Engineer: The target is the CysS/YqeB C-terminal domain-containing protein from Akkermansia massiliensis, possibly just one domain of it: MRNSAQPPPEPGIFQPAWDSLNDDLNTPEALGHVFSAIRKADVPSLTPEEARRMRNAFHFILAAFGILLPEEEQAEAPEDVRTLAEQRWQARQNRDWAEADRLRAEVTALGWTIKDRKDGYDLARN

The starting design is a 63-residue minibinder: SLSKIAREIIKEAKDKLSYKDVSKIAIKVAKKNGYSKKSFANDFHYYQFIRLVYFKHLLLLAQ

The two are predicted to dock like this:
């Protein structure tokens, strides 16, 4: 009996690769489908939501091959994101909570999450 | 590990978008970490690894 606490991610553009793995673990065919999908993907045209879904699908299909690439961080956020995050930190220090909340929302809209620490903050991609 | 190498490649690639630029960084980082074409004895090949890392890099830049 299947444990359904979490639904599986959608394979997305990698559906043919997933299907090949489910067809007698045809790994060479599945890997070929991964690269075919990558070649056809138009990453610059993706919205942030579409990009997030595609990142999740990519992680899922690679995990099925036992391949693990980093989920996480860029070494450094873009300059506009860093500037907004610093302005938000300063707003907090000045007890301007409304401005801090507005700036956090702006950073989130740009695809980054502010994670507060005791003496500062970190930036992580959504 | 290959995961650590991939993370370093993406960090050094920054905002570069071309496969040419990113693959040159990937080869340099892999070599720095003791990996070359002859070092790959796992389930995917050296160039396939570089292509997968490049795609991940593009997806991370797309936010």
């Amino acid at each position: 009996m299947r444990n359904s606490a979490q639904p599986p991610p959608e394979p997305g553009i990698f559906q043919p690769a997933w299907d090949s793995l489910n067809d007698d673990l045809n790994t060479p065919e599945a890997l070929g489908h991964v690269f075919s999908a990558i070649r056809k993907a138009d990453v610059p045209s993706l919205t942030p939501e579409e990009a997030r879904r595609m990142r999740n699908a990519f992680h899922f299909i690679l995990a099925a091959f036992g391949i693990l690439l980093p989920e996480e961080e860029q070494a450094e956020a873009p300059e506009d994101v860093r500037t907004l995050a610093e302005q938000r930190w300063q707003a907090r220090q000045n007890r301007d909570w409304a401005e801090a909340d507005r700036l956090r929302a702006e950073v989130t809209a740009l695809g980054w999450t502010i994670k507060d620490r005791k003496d500062g903050y970190d930036l992580a991609r959504n | 590990s290959l995961s650590k190498i991939a993370r370093e490649i993406i960090k050094e690639a920054k905002d570069k978008l071309s496969y040419k630029d990113v693959s040159k960084i990937a080869i340099k980082v892999a070599k720095k970490n003791g990996y070359s074409k002859k070092s790959f004895a796992n389930d995917f090949h050296y160039y396939q690894f570089i292509r997968l890392v490049y795609f991940k890099h593009l997806l991370l830049l797309a936010q």

What does the site look like?

Analyst: Every structure and binding effect here is computed, with nothing measured. The binder's third helix lays Leu52, Phe55 and Leu59 along a largely hydrophobic target surface that includes Phe35, Val43, Met54 and Phe58. Its first helix rests against a target loop at Pro70.

Engineer: Does the binder gain or lose affinity with p.Ser3Asp/p.Leu52Ile/p.Phe55Asn?

Analyst: It is predicted to lose a great deal, so the start remains the parent, the best design so far. Binder Phe55 contacts target Phe14, Ile38, Ala41, Val43, Met54 and Phe58, a patch that small, polar asparagine probably cannot fill. But the variant has no reliable pose, and the other edits may contribute.

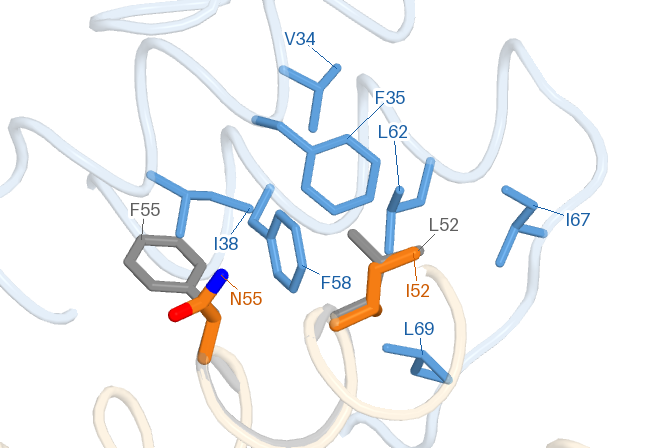
Binder p.Leu52Ile/p.Phe55Asn overlaid on the parent's pose near target Phe35 and Phe58, with old side chains gray, new ones orange and target residues blue. The close-ups each come from a single predicted structure, whose polar contacts are dashed; only those that persist from model to model count as bonds in the text.

Engineer: Is p.Phe44Met/p.Phe55Trp predicted to bind more strongly?

Analyst: No, it is predicted to bind far more weakly. In the parent, binder Phe44 rests on target Ile67 and binder Phe55 occupies the hydrophobic patch. Tryptophan may be too bulky there, though no dependable pose shows it.

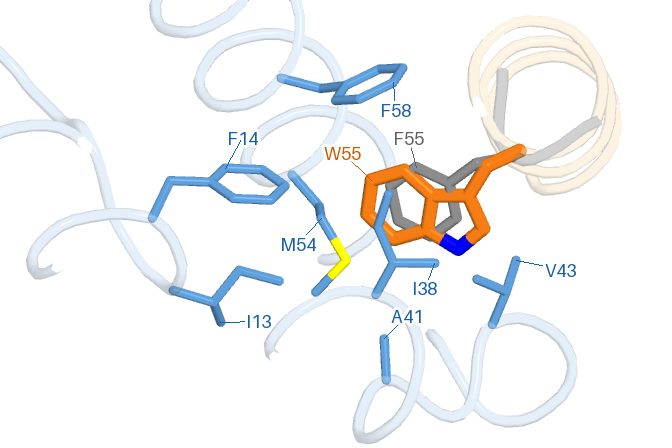
Binder p.Phe55Trp among target Phe14, Ile38 and Phe58.

Engineer: Tell me what p.Ile10Phe/p.Phe49Met does to affinity.

Analyst: It lowers predicted affinity. Binder Ile10 and Phe49 only graze target Pro70 and Leu69, respectively. With the variant's placement uncertain, those light contacts don't explain the loss.

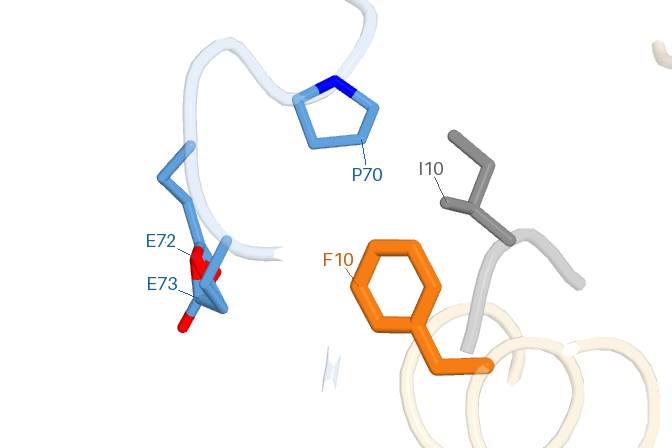
Binder p.Ile10Phe overlaid on the parent's pose near target Pro70 and Glu72.

Engineer: Is p.Arg7Lys/p.Leu59Gln a gain or a loss?

Analyst: A large predicted loss. Binder Leu59 sits against target Val43, Met54, Arg55 and Phe58, where a polar amide is probably costly to bury. The edit at binder Arg7, beside target Pro70, keeps the charge but cannot be cleared of blame, and the new contacts are unresolved.

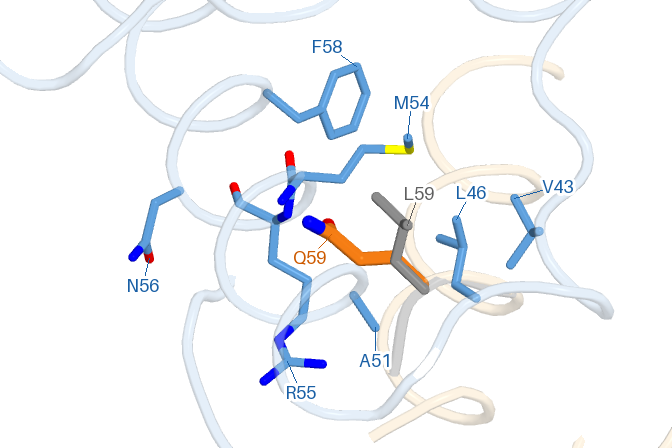
Binder p.Leu59Gln overlaid on the parent's pose near target Val43 and Met54.

Engineer: Does p.Leu59Tyr/p.Ala62Tyr gain or lose affinity?

Analyst: It loses heavily in the prediction, with no clear pose. Binder Ala62 only brushes target Val43, Pro48 and Ala51. Large rings there and at binder position 59 may crowd this end of the third helix against the target.

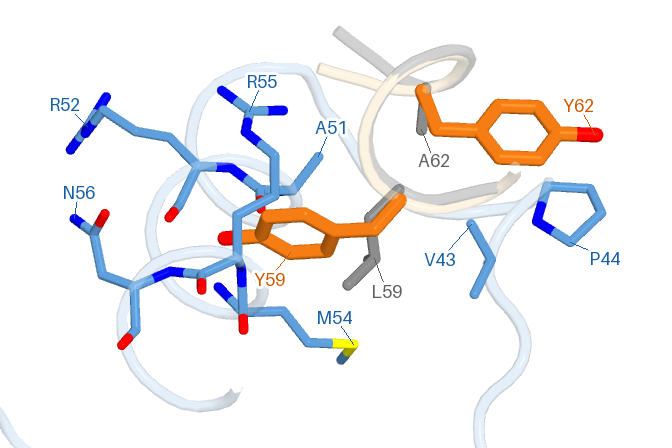
Binder p.Leu59Tyr/p.Ala62Tyr overlaid on the parent's pose near target Val43 and Ala51.

Engineer: Should p.Arg51Val/p.Leu52Ile/p.Lys56Val bind more strongly?

Analyst: No, much weaker binding is expected. Binder Arg51 and Leu52 meet target Phe35, while binder Lys56 hydrogen-bonds to the backbone of target Pro70. Valine's side chain cannot make that bond, and three beta-branched residues may destabilize the helix. Both are inferences, as no trustworthy pose emerges.

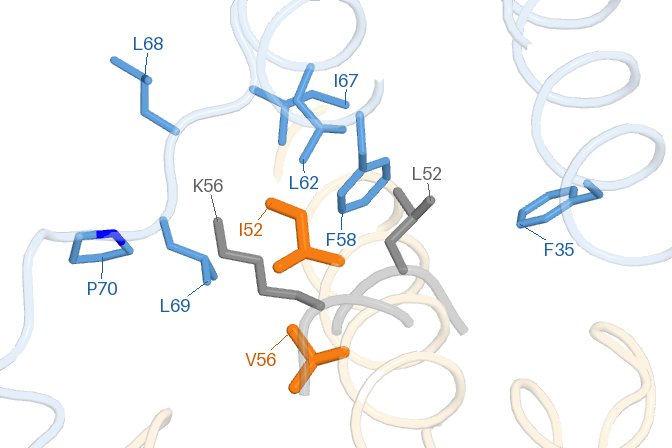
Binder p.Leu52Ile/p.Lys56Val beside target Phe35, Phe58 and Pro70.

Engineer: What does p.Ser3Phe/p.Lys56Gln do to affinity?

Analyst: It raises predicted affinity greatly, and this design becomes the parent. In the first helix, binder Ser3 hardly reaches target Leu68, Leu69 and Pro70, whereas phenylalanine settles against that nonpolar stretch. Binder Gln56 keeps the hydrogen bond to the target Pro70 backbone, trades contact with target Phe58 for His59 and Leu69, and hydrogen-bonds to that histidine. Binder Ile10 and Leu60 also engage target Pro70 and Glu72, respectively. A better grip on the loop seems likely, though neither edit can take sole credit.

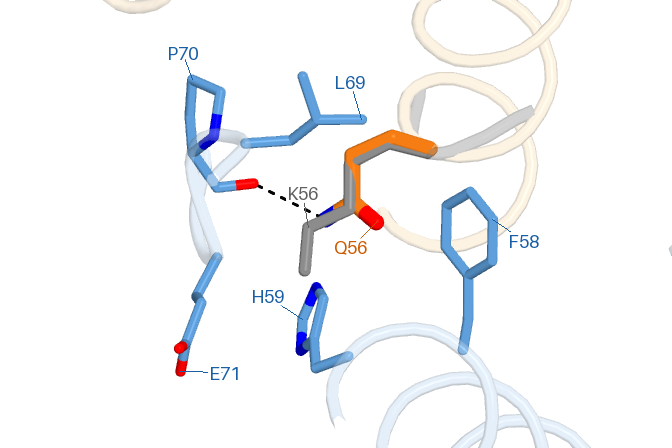
Binder p.Lys56Gln beside target His59, Leu69 and Pro70.

Engineer: Is p.Ala6Leu/p.Arg7Gln/p.Leu52Phe a gain or a loss?

Analyst: A large computed loss. Binder Ala6 and Arg7 lie against target Pro70, and binder Leu52 fits among target Phe35, Phe58 and Leu62. Enlarging the alanine and leucine may overfill those spaces, but the new arrangement is uncertain.

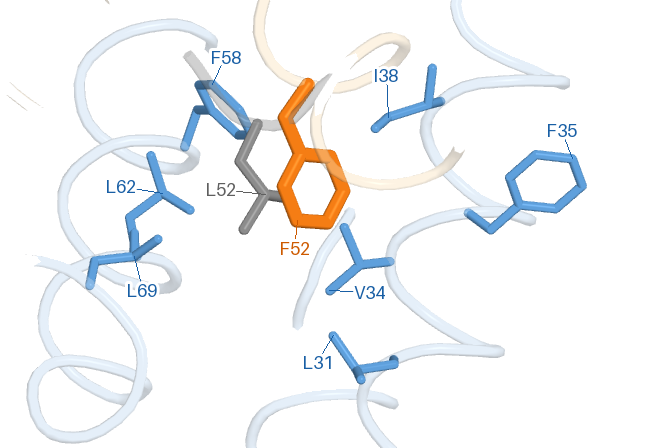
Binder p.Leu52Phe among target Phe35, Phe58 and Leu62.

Engineer: Explain whether p.Phe3Leu/p.Phe55Gly/p.Leu59Phe gains or loses affinity.

Analyst: It loses much of its predicted affinity and cannot be placed reliably. Glycine removes binder Phe55's ring from the hydrophobic patch and tends to loosen helices. The other edits reshape side chains facing target Leu69 and Met54, so all three may matter.

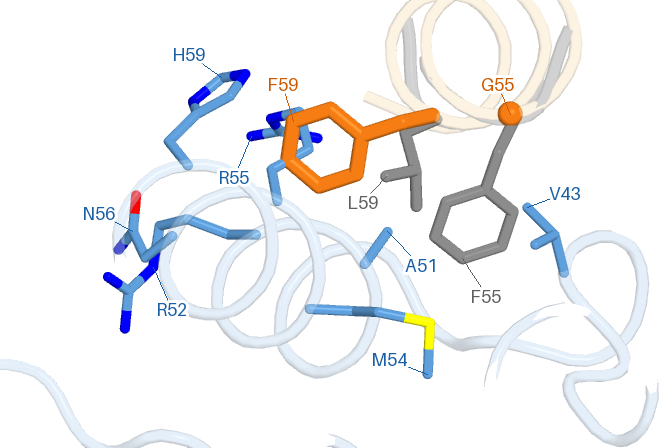
Binder p.Phe55Gly/p.Leu59Phe overlaid on the parent's pose near target Val43 and Met54.

Engineer: Is p.Gln56Asn/p.Leu58Met/p.Leu59Val expected to bind more strongly?

Analyst: No, it is modelled as far weaker, without a settled pose. Binder Gln56 reaches the target Pro70 backbone, and both binder leucines touch target Val43. Asparagine and valine keep the chemistry of the residues they replace but are shorter, so reach may matter.

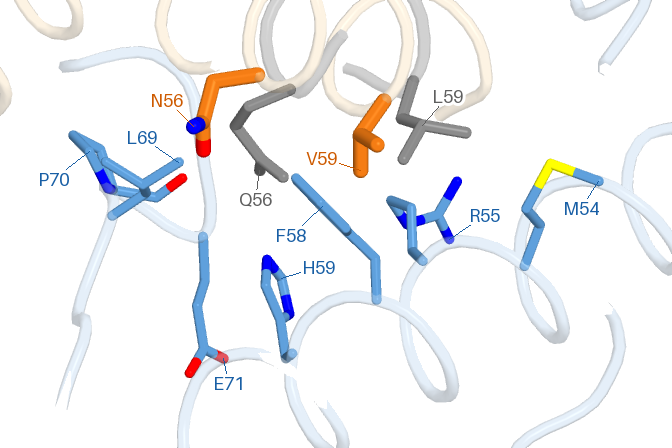
Binder p.Gln56Asn/p.Leu59Val overlaid on the parent's pose near target Phe58 and Pro70.

Engineer: Tell me what p.Phe55Gln/p.Gln56Lys/p.Leu60Met does.

Analyst: It sharply lowers computed affinity. The binder swaps Phe55's hydrophobic ring for an amide, gives up the glutamine bonded to target His59, and changes the leucine beside target Glu72. Losing the ring is a plausible cause, but the replacement contacts are unknown.

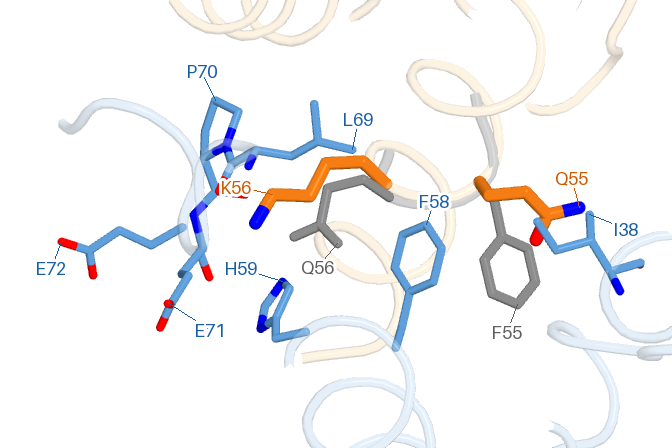
Binder p.Phe55Gln/p.Gln56Lys overlaid on the parent's pose near target Ile38 and His59.

Engineer: Would you call p.Ala6Leu/p.Lys14His/p.Leu52Ile a gain or a loss?

Analyst: A large predicted loss, with no credible pose. Binder Lys14, in a loop, has no lasting target contact. Likelier causes are crowding of target Pro70 by binder Leu6, or isoleucine's earlier branch fitting poorly beside target Phe35 and Phe58.

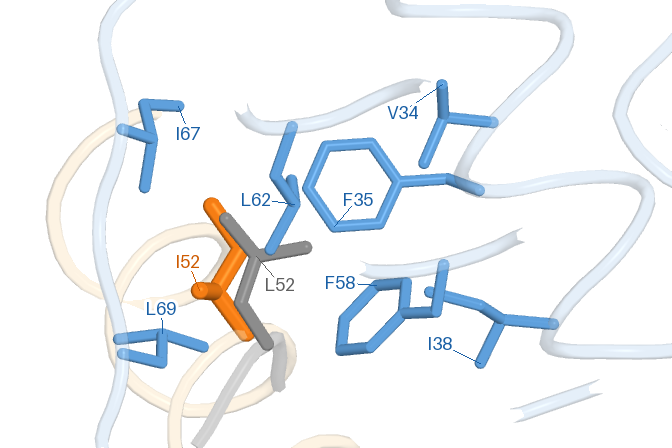
Binder p.Leu52Ile overlaid on the parent's pose near target Phe35 and Leu62.

Engineer: Does p.Phe3Tyr/p.Leu52Ile/p.Leu59Asn gain or lose affinity?

Analyst: It is expected to lose a great deal. The edits add a hydroxyl to the ring on target Leu68 through Pro70, alter the branching beside target Leu62, and bring an amide toward target Met54. Nonpolar surfaces probably suit those polar groups poorly, though the variant's geometry is unresolved.

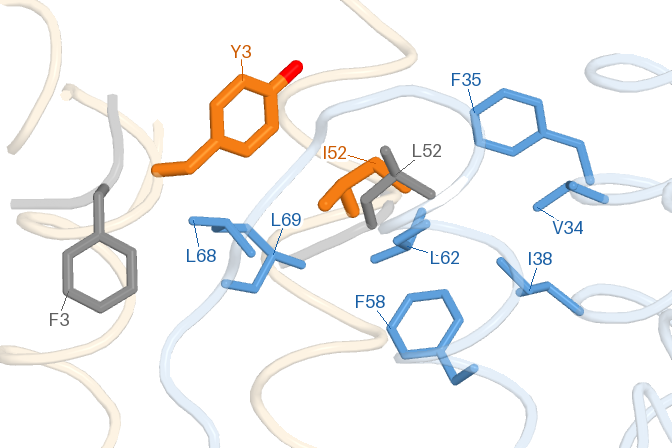
Binder p.Phe3Tyr/p.Leu52Ile overlaid on the parent's pose near target Phe35 and Leu68.

Engineer: Is p.Lys11Tyr/p.Lys20Ser/p.Gln63Glu predicted to bind more strongly?

Analyst: Yes, stronger binding is predicted, and it becomes the parent. At the binder's C-terminus, Gln63 touches target Arg55, while negatively charged Glu63 forms a salt bridge with it and also contacts target Arg52. Binder Tyr11 meets target Gln74, where lysine has no steady partner. Binder position 20, in the second helix, makes no stable contact either way.

Elsewhere, binder Lys4 reaches target Asn126, and binder Arg7 hydrogen-bonds to the backbone of target Arg125 despite their like charges. Binder Gln56 loses its bond to target His59. The salt bridge and broader first-helix contact may both help, but their shares cannot be separated.

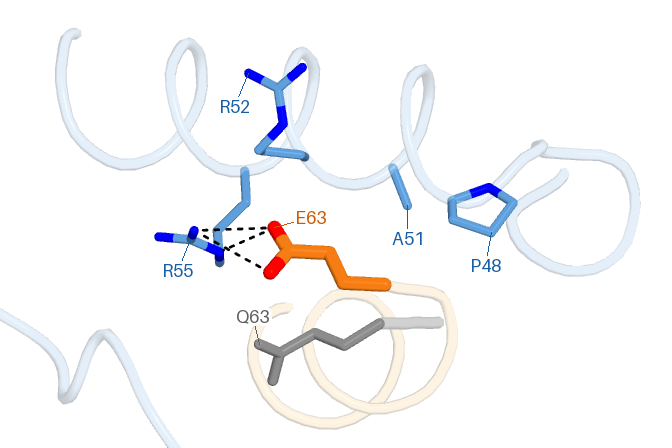
Binder p.Gln63Glu beside target Arg52 and Arg55.

Engineer: What does p.Ile10Leu/p.Leu52Ala do to affinity?

Analyst: It lowers predicted affinity steeply. Binder Ala52 retains target Phe58 but loses Phe35 and Leu62, and binder Leu10 lets go of target Pro70. The first helix also loses Arg7's backbone partner, target Asn126, Glu8's salt bridge to target Lys115, and Tyr11's contact with target Gln74. Binder Arg51 moves near the like-charged target Arg39. Binder Gln56 regains its bond to target His59 and binder Leu59 reaches target Ala51, but these apparently cannot compensate.

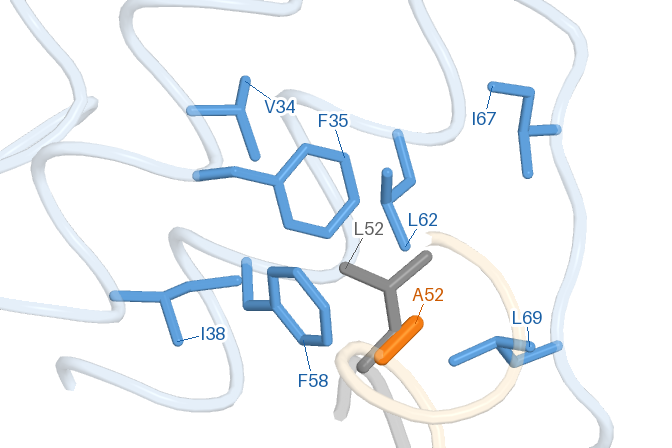
Binder p.Leu52Ala among target Phe35, Phe58 and Leu62.

Engineer: Is p.Phe55Ile/p.Leu59Ile/p.Glu63Gln a gain or a loss?

Analyst: A large modelled loss, with no firm placement. Neutral glutamine cannot keep binder Glu63's salt bridge to target Arg55. Both isoleucines preserve the hydrophobic character facing target Val43 and Phe58, so shape may count as well.

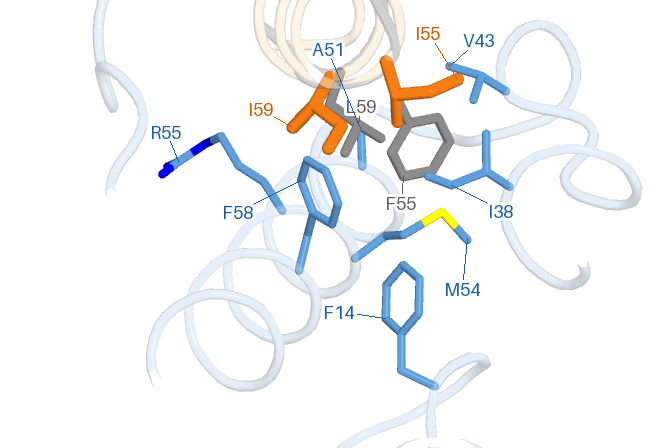
Binder p.Phe55Ile/p.Leu59Ile overlaid on the parent's pose near target Val43 and Phe58.

Engineer: Does p.Arg7His/p.Phe55Tyr/p.Ala62Phe gain or lose affinity?

Analyst: It is predicted to lose heavily. Histidine may fall short of binder Arg7's hydrogen bonds to the target backbone at Arg125 and Asn126. Tyrosine brings a hydroxyl to the hydrophobic patch, and phenylalanine adds bulk where alanine skims target Pro48. No reliable pose distinguishes these explanations.

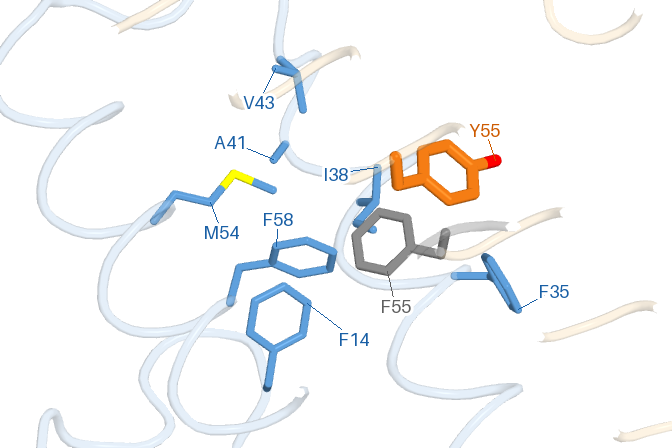
Binder p.Phe55Tyr among target Phe14, Ile38 and Met54.

Engineer: Which design is best overall?

Analyst: The one carrying p.Ser3Phe/p.Lys11Tyr/p.Lys20Ser/p.Lys56Gln/p.Gln63Glu, which has a confidently modelled interface and is predicted to bind far better than the start: SLFKIAREIIYEAKDKLSYSDVSKIAIKVAKKNGYSKKSFANDFHYYQFIRLVYFQHLLLLAE

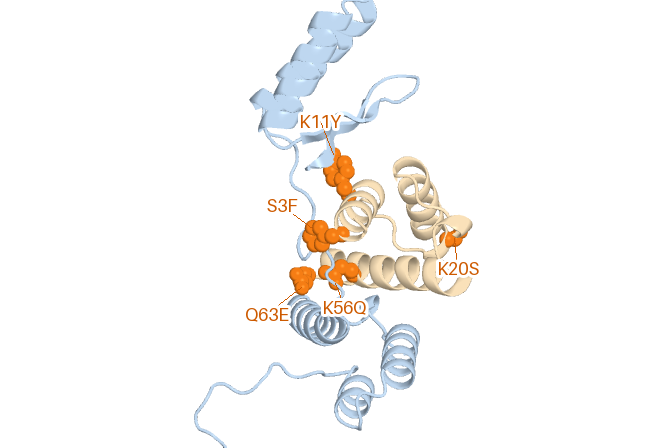
The final complex, with the target pale blue, the binder pale orange and side chains that differ from the start as orange spheres.

Engineer: What does this target want from a binder?

Analyst: The predictions favor a hydrophobic helical face of binder Leu52, Phe55 and Leu59, fitted around target Phe58. Around that core, they favor binder Phe3 on the nonpolar loop, Gln56 reaching the target Pro70 backbone, and acidic Glu63 beside target Arg55. On the binder's first helix, small Ala6, nonpolar Ile10, long Arg7 and aromatic Tyr11 extend the interface.

They disfavor polar, smaller, bulkier or beta-branched replacements in the core, since every design altering it fares far worse. Because edits always come in groups, these preferences are inferred from combinations, and no single substitution's effect is established.